The binder covered a patch of its target, a beta-lactamase hydrolase domain-containing protein from Corallococcus, built from several loops and the helical residues beside them. This surface mixed charged side chains and exposed backbone groups with a few small nonpolar spots.

Target sequence: MATERIKLGERWTVELSQPTRERVEALAAEGFRSLVNLRTSEEVGQALSPDEEGAVARQHGLQYLHMPVPPSNLGTEAARKFDEAVARLPAPTLVHCASGRRAGLLTLTQVARAEGLSGDDAVARAERLGIELNDQAKSILRQYADGEGRR

Starting binder, a 69-residue minibinder: SNEENVKILKGLLKEAKRLFKKGEKVKAKRTAEVIYEEVMVYKSQSSDKEYHKALNKIKDEAAKIAESK

Co-folded model of the target and the binder:
């Protein structure tokens, strides 16, 4: 089975694996304007370090954001920080971590707010899209979608 | 419980090894990365040293798969 991406509207695409150098080099030609990397520098199995990835991305005309999110630090505060960090990135934006689970959750928090989804509707959206959320991630998504004033 | 969490992760590790042996390396590496993520979460939720040792052992085995060519 090939590595998959999940498109969330016109603005967001979630990468379900760690991109190779070649994949990063191709993103601009595929129409992406921005790349977001949520890995911490200490994570194993990185084909490119966050700094190396950023250098490649910028050489190919992408805006690059490294916002390290340890798996233990996922929560509504991480979602708030993500919202602030990505606010001015040009679309379309590719978001990745290692497995896509952090990227999927944080991107869904943004989609839920932008579309006014309830927490339950946001979780249902994730299931239909094939975005993997464990119980903790579902709780975070519900809290974020339901807990602060939606627009 | 701690015991249930270790059992679940050992199952995922067995699956990652099975996938790797079958040549499905992309899926094996992704499963190994999920194991790493869950270990870090479980370790943040408990200070039990024996539990941490079991989790670290699983994490280290998963890392071998994640870092494979």
């Amino acid at each position: 089975m090939a590595t998959e991406r999940i498109k969330l509207g016109e603005r967001w695409t979630v990468e379900l694996s760690q991109p190779t150098r070649e994949r990063v080099e191709a993103l601009a030609a595929e129409g992406f304007r921005s790349l977001v990397n949520l890995r911490t520098s200490e994570e194993v199995g990185q084909a490119l370090s966050p700094d190396e990835e950023g250098a490649v991305a910028r050489q190919h005309g992408l805006q690059y954001l490294h916002m390290p999110v340890p798996p233990s630090n996922l929560g509504t505060e991480a979602a708030r920080k993500f919202d602030e960090a990505v606010a001015r990135l040009p679309a379309p934006t590719l978001v990745h971590c290692a497995s896509g689970r952090r990227a999927g959750l944080l991107t869904l928090t943004q989609v839920a707010r932008a579309e006014g989804l309830s927490g339950d509707d946001a979780v249902a959206r994730a299931e239909r899209l094939g975005i993997e959320l464990n119980d903790q991630a579902k709780s975070i998504l519900r809290q974020y979608a339901d807990g602060e004033g939606r627009r | 419980s701690n015991e249930e969490n270790v059992k679940i992760l050992k199952g995922l590790l067995k699956e990652a090894k099975r996938l790797f042996k079958k040549g499905e390396k992309v899926k094996a590496k992704r499963t190994a990365e999920v194991i790493y993520e869950e270990v870090m979460v479980y370790k943040s939720q408990s200070s039990d040293k024996e539990y941490h040792k079991a989790l670290n052992k699983i994490k280290d085995e998963a890392a071998k798969i994640a870092e494979s060519k």

All structures and binding effects described here were computed, so however plausible, they remain predictions and not measurements.

The binder's second helix made most of the starting contacts. Its Arg30 reached the target's Leu16, Ser99 and Glu132, while its Glu33, Val34, Glu37, Glu38 and Val41 faced a region that included the target's Pro71, Ala98, Ser99, Arg101 and Arg102. Binder Tyr36 lay against target Glu43, and Ala63 and Glu67 of the third helix rested on target Val44. Each step made one swap in the incumbent, the best design up to that point, and was judged against it.

## Step 1: Glu37Gln

Glu37Gln, in the binder's second helix, was predicted to be unfavorable for binding. The glutamate had lain against target Pro71, hydrogen-bonded to Ser99 and formed a salt bridge with Arg102. Glutamine has nearly the same shape and can still form hydrogen bonds, but it carries no charge. The variant could not be placed on the target with confidence, which suggested that the charge mattered.

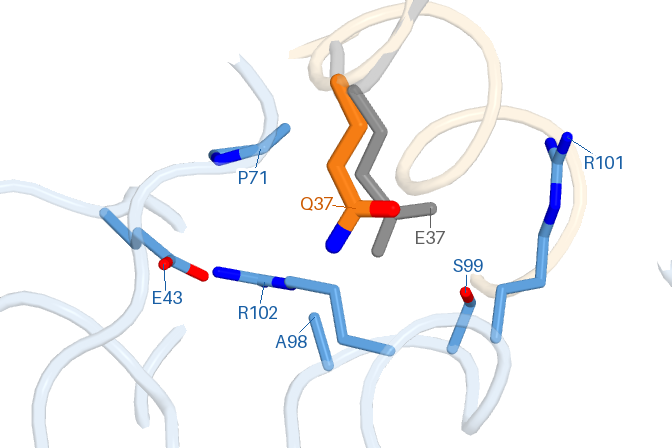
Glu37Gln overlaid on the earlier pose near target Pro71, Ser99, Arg101 and Arg102, with the old side chain gray, the new one orange and target residues blue. Throughout, dashed lines are the polar contacts of just the one model drawn; the text follows the consensus of the predictions, so the two can differ.

## Step 2: Glu38Ala

Relative to the incumbent, Glu38Ala weakened the predicted association with the target. Binder Glu38, the next residue along the helix, had made a salt bridge with target Arg101 and a hydrogen bond to Asn134. Alanine's methyl group can make neither, a likely reason for the loss, though no reliable model of the complex emerged to confirm it.

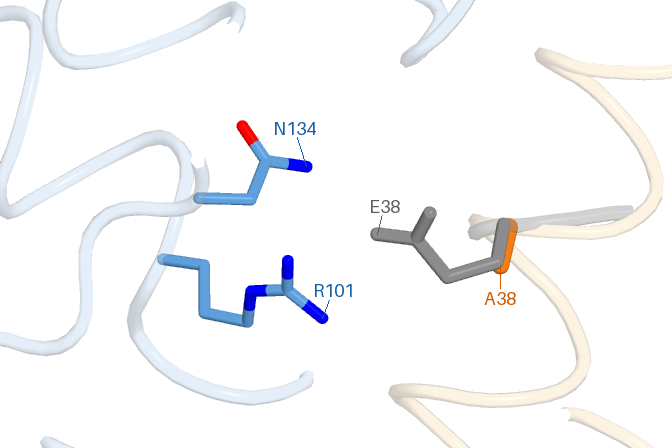
Glu38Ala superimposed on the earlier pose, beside target Arg101 and Asn134.

## Step 3: Glu38Asn

Should the binder carry Glu38Asn, its affinity for the target would be expected to fall. Unlike alanine, asparagine offers a polar group, but its neutral amide cannot replace the salt bridge to target Arg101. The binding arrangement was again uncertain. Polarity alone appeared to be insufficient at this position.

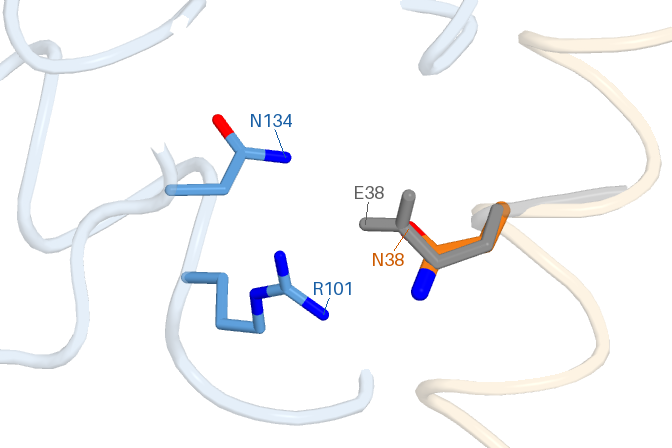
Glu38Asn overlaid on the earlier pose, with target Arg101 and Asn134.

## Step 4: Glu37Arg

Glu37Arg was computed to be unfavorable for binding. The swap reversed the charge of a binder residue that had paired with target Arg102 and lay near Arg101. A long, positive side chain would probably be repelled by those arginines, and the variant had no dependable placement on the target.

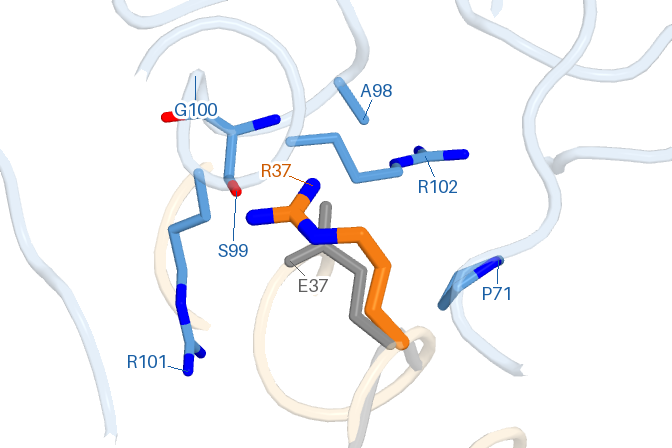
Glu37Arg set onto the earlier pose among target Pro71, Ser99, Arg101 and Arg102.

## Step 5: Glu37Asp

Compared with the incumbent, Glu37Asp weakened the modelled association. Aspartate keeps the negative charge but is one methylene shorter, so it may have been unable to reach target Ser99 and Arg102 while also lying against Pro71. Its own contacts could not be established. Taken with the glutamine result, this implied that binder position 37 needed length as well as charge.

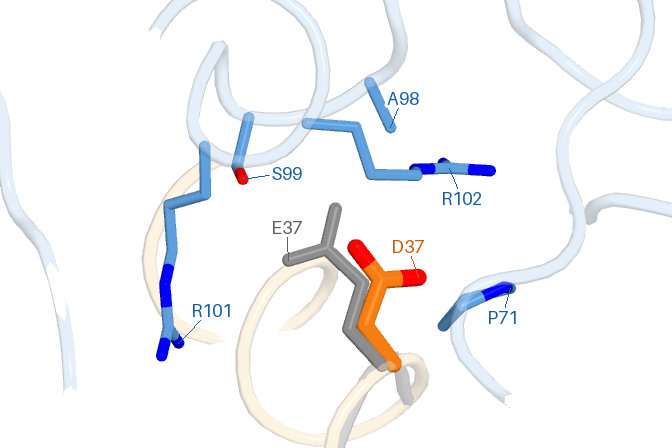
Glu37Asp superimposed on the earlier pose near target Pro71, Ser99 and Arg102.

## Step 6: Glu67Tyr

With Glu67Tyr in the third helix, the binder's affinity was expected to fall. The glutamate had rested against target Val44, a contact that a charged residue can make through the nonpolar stem of its side chain. Tyrosine offers more nonpolar surface, but its rigid ring may have fitted poorly here. The complex was too uncertain to settle the cause.

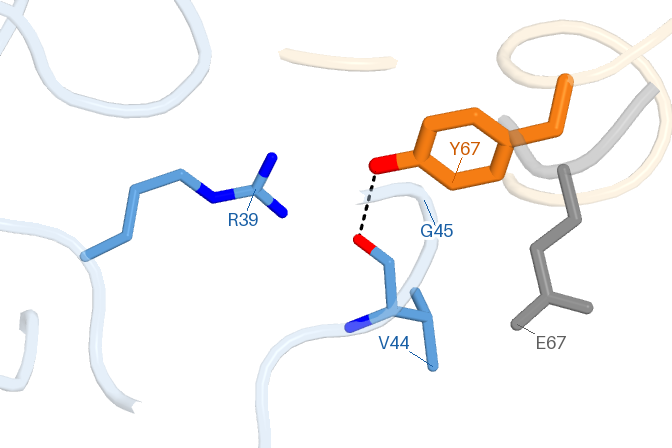
Glu67Tyr with target Arg39, Val44 and Gly45.

## Step 7: Arg30Tyr

Arg30Tyr was unfavorable for predicted binding. This arginine in the binder's second helix had hydrogen-bonded to the backbone of target Leu16 and Ser99, packed against Ser99 and formed a salt bridge with Glu132. Tyrosine is also large, but a single hydroxyl is a poor substitute for a charged group with several hydrogen-bond donors. No trustworthy docked arrangement was found.

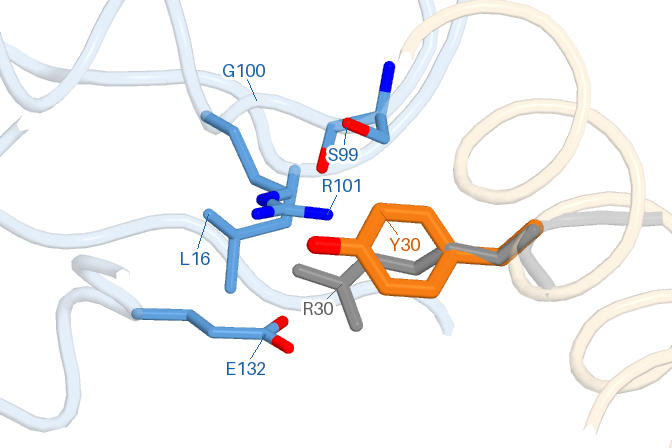
Arg30Tyr overlaid on the earlier pose, facing target Leu16, Ser99 and Glu132.

## Step 8: Ala66Ser

Relative to the incumbent, Ala66Ser weakened the computed association. The alanine, in the binder's third helix, had only grazed target Val44 and Gly45, and the serine variant's position on the target was unresolved. Such slight contacts did not explain the loss, although serine is generally less favorable in a helix. The starting design remained the incumbent.

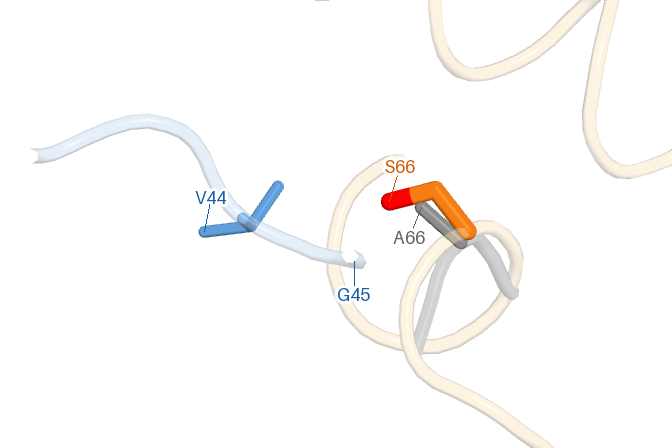
Ala66Ser placed on the earlier pose next to target Val44 and Gly45.

## Step 9: Glu38Asp

Should the binder carry Glu38Asp, its affinity would be expected to rise by a large margin. The aspartate kept the salt bridge with target Arg101 and gave up the hydrogen bond to Asn134, so the gain did not come from extra contacts at this position. A shorter, less flexible side chain may have held the charge at a better distance from the arginine.

Asparagine, of similar size but neutral, had lost ground, which pointed to the charge as necessary. The same shortening had also been unfavorable at binder position 37, so neighbouring acids could evidently need different lengths. Asp38 was carried forward in the new incumbent.

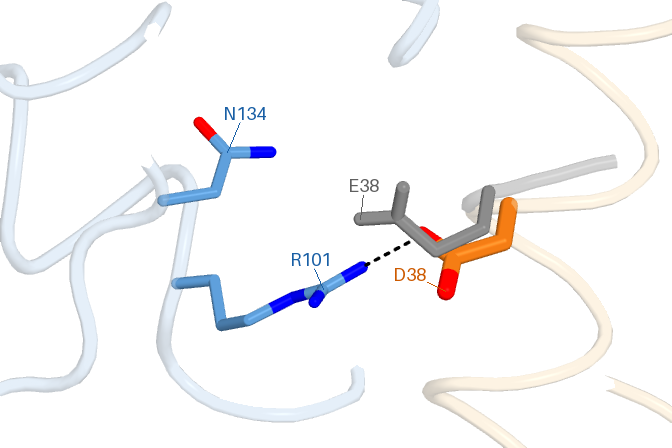
Glu38Asp beside target Arg101 and Asn134.

## Step 10: Glu67Gly

Glu67Gly was predicted to be unfavorable for binding. Removing the binder's side chain removed its packing against target Val44 and left only a glancing contact with Gly45. Glycine also tends to destabilize helices. With tyrosine disfavored as well, this spot seemed to suit a flexible side chain long enough to cover the valine.

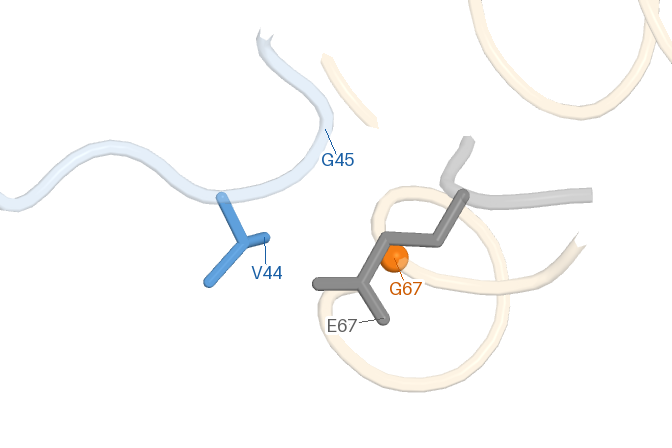
Glu67Gly near target Val44 and Gly45.

## Step 11: Ser44Asn

Against the incumbent, Ser44Asn weakened the modelled association. Binder Ser44, in the second helix, had only brushed target Ser72, whereas the larger asparagine packed against it. The contacts therefore did not account for the result. Asparagine may have carried a cost in helix stability or in burying an unpaired amide, and closer contact was no guarantee of a better design.

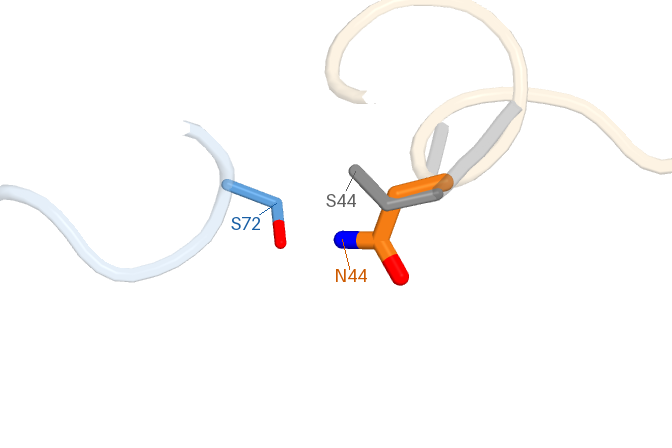
Binder swap Ser44Asn next to target Ser72.

## Step 12: Arg30Asn

Were the binder to carry Arg30Asn, its predicted affinity would fall sharply. Asparagine can donate hydrogen bonds, but it is neutral and much shorter than arginine. It probably could not span the backbone groups of target Leu16 and Ser99, and it could form no salt bridge with Glu132. The prediction did not settle on a credible complex.

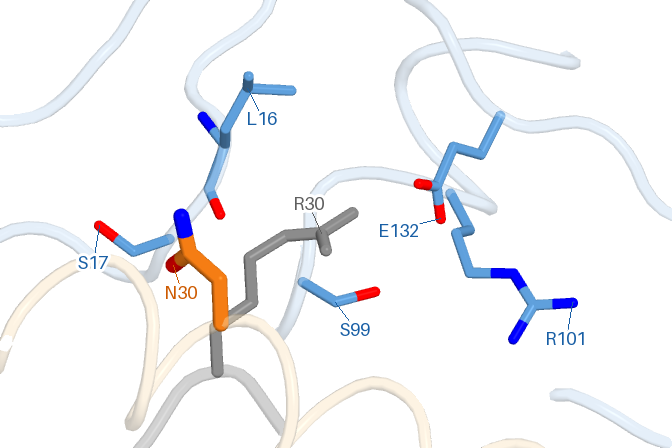
Arg30Asn with target Leu16, Ser17, Ser99 and Glu132.

## Step 13: Glu37Val

Glu37Val was computed to be strongly unfavorable for binding. In the incumbent, binder Glu37 now formed salt bridges with both target Arg101 and Arg102, in addition to its contacts with Pro71 and Ser99. Valine might suit a proline surface, but it offers nothing to the serine hydroxyl or to either arginine. How this variant would sit on the target was left in doubt.

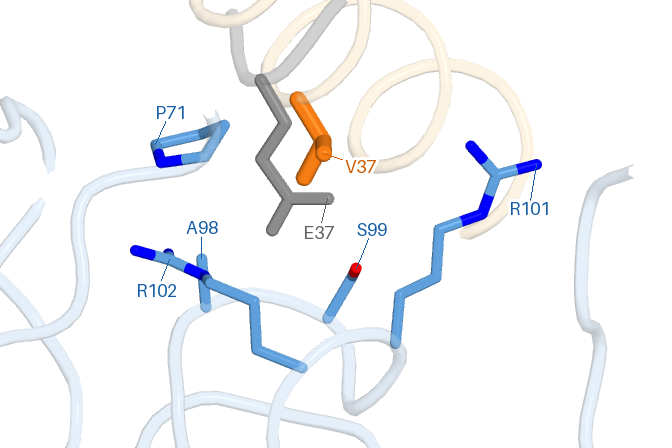
Glu37Val among target Pro71, Ser99, Arg101 and Arg102.

## Step 14: Tyr36Leu

Relative to the incumbent, Tyr36Leu strengthened the predicted association. The tyrosine, in the binder's second helix, had lain against target Glu43, while the leucine made only light contact with Val44. One helical turn away, however, binder Met40 gained packing against target Pro71. The smaller, helix-favoring leucine may have let the helix settle more comfortably, so that the benefit appeared at another residue. Leu36 joined Asp38 in the incumbent.

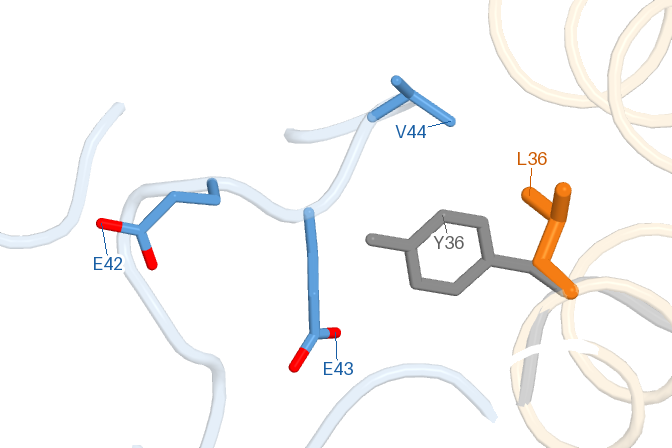
Tyr36Leu alongside target Glu42, Glu43 and Val44.

## Step 15: Arg30Ile

Should the binder carry Arg30Ile, a steep drop in affinity would be expected. Isoleucine's side chain is wholly nonpolar, with no means of bonding to the backbone of target Leu16 and Ser99 or pairing with Glu132. No convincing bound position emerged. Aromatic, polar and aliphatic replacements had now all lost to arginine, suggesting that the site depended on its combination of reach, charge and donors.

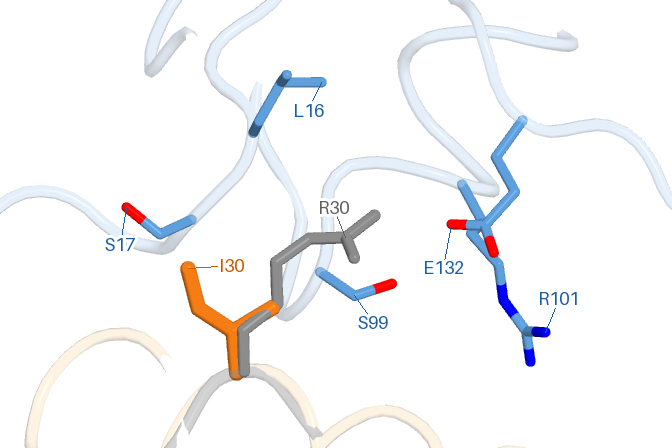
Arg30Ile superimposed on the earlier pose near target Leu16, Ser99 and Glu132.

## Step 16: Glu37Tyr

Glu37Tyr was highly unfavorable for modelled binding. By this stage the binder's glutamate bonded to both the backbone and the side chain of target Ser99, paired with Arg101 and Arg102, and lay against Pro71. An aromatic ring can stack on proline or arginine, but this one was probably too bulky and lacked the charge for that network. Its contacts could not be assigned reliably.

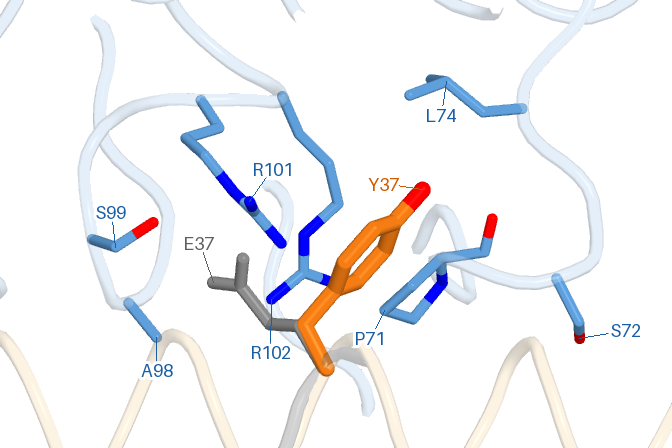
Glu37Tyr overlaid on the earlier pose among target Pro71, Ser99, Arg101 and Arg102.

## Step 17: Glu33Gln

Relative to the incumbent, Glu33Gln strengthened the computed association. Binder Glu33, in the second helix, had hydrogen-bonded to target Gln18 in the starting design, but in the incumbent it formed a salt bridge with Arg39 and packed against Ala98. Glutamine kept the packing and traded the salt bridge for a hydrogen bond to the backbone of target Val44.

An amide can both donate and accept hydrogen bonds, and it costs less than a carboxylate to remove from water, which may explain why the trade paid off. The same swap had been unfavorable at binder position 37, so the value of a charge appeared to depend on its surroundings. Gln33 was kept.

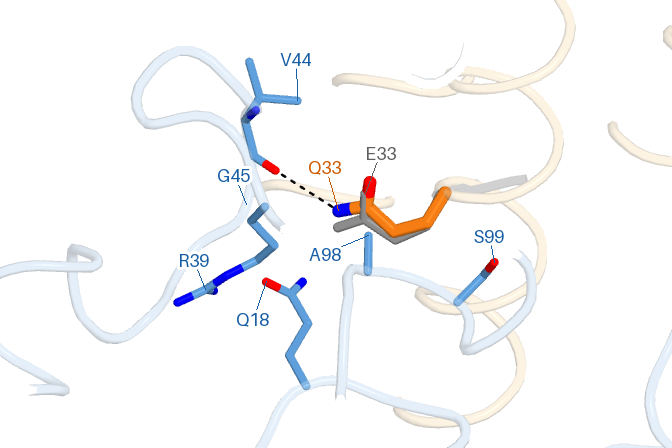
Glu33Gln with target Gln18, Arg39, Val44 and Ala98.

## What the predictions favored

The best design overall carried Glu33Gln/Tyr36Leu/Glu38Asp. It was predicted to bind far better than the starting design, and its interface was modelled with confidence.

Final binder: SNEENVKILKGLLKEAKRLFKKGEKVKAKRTAQVILEDVMVYKSQSSDKEYHKALNKIKDEAAKIAESK

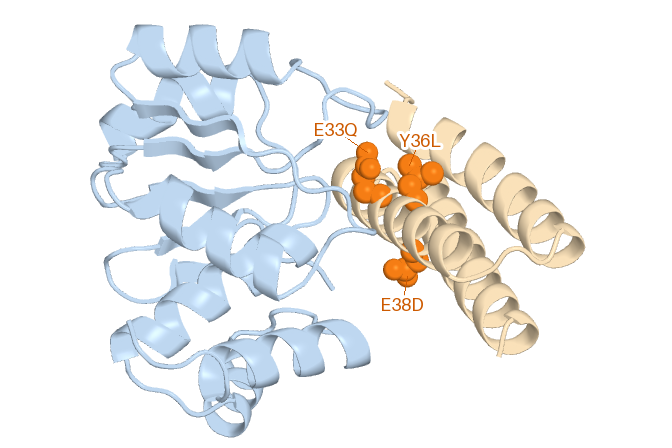
The final complex, with the target pale blue, the binder pale orange and the side chains that differ from the start shown as orange spheres.

The predictions favored a binder whose second helix presented three well-placed charges. Position 30 called for arginine, to reach target Glu132 and the backbone of Leu16 and Ser99. Position 37 called for a full-length glutamate, to engage target Ser99, Arg101 and Arg102. Position 38 did best with the shorter aspartate, paired with target Arg101.

Around these charges, the models preferred a neutral amide at binder position 33, bonded to the backbone of target Val44, and leucine over tyrosine at position 36. Packing came from binder Val34 on target Arg101, Met40 and Val41 on Pro71, and Glu67 on Val44, although only the last of these was varied.

The changes to avoid were removing the charge at binder positions 30, 37 or 38, and shortening or reversing the acid at 37. At the edges of the interface, the predictions also disfavored asparagine at binder position 44, serine at 66, and either tyrosine or glycine at 67.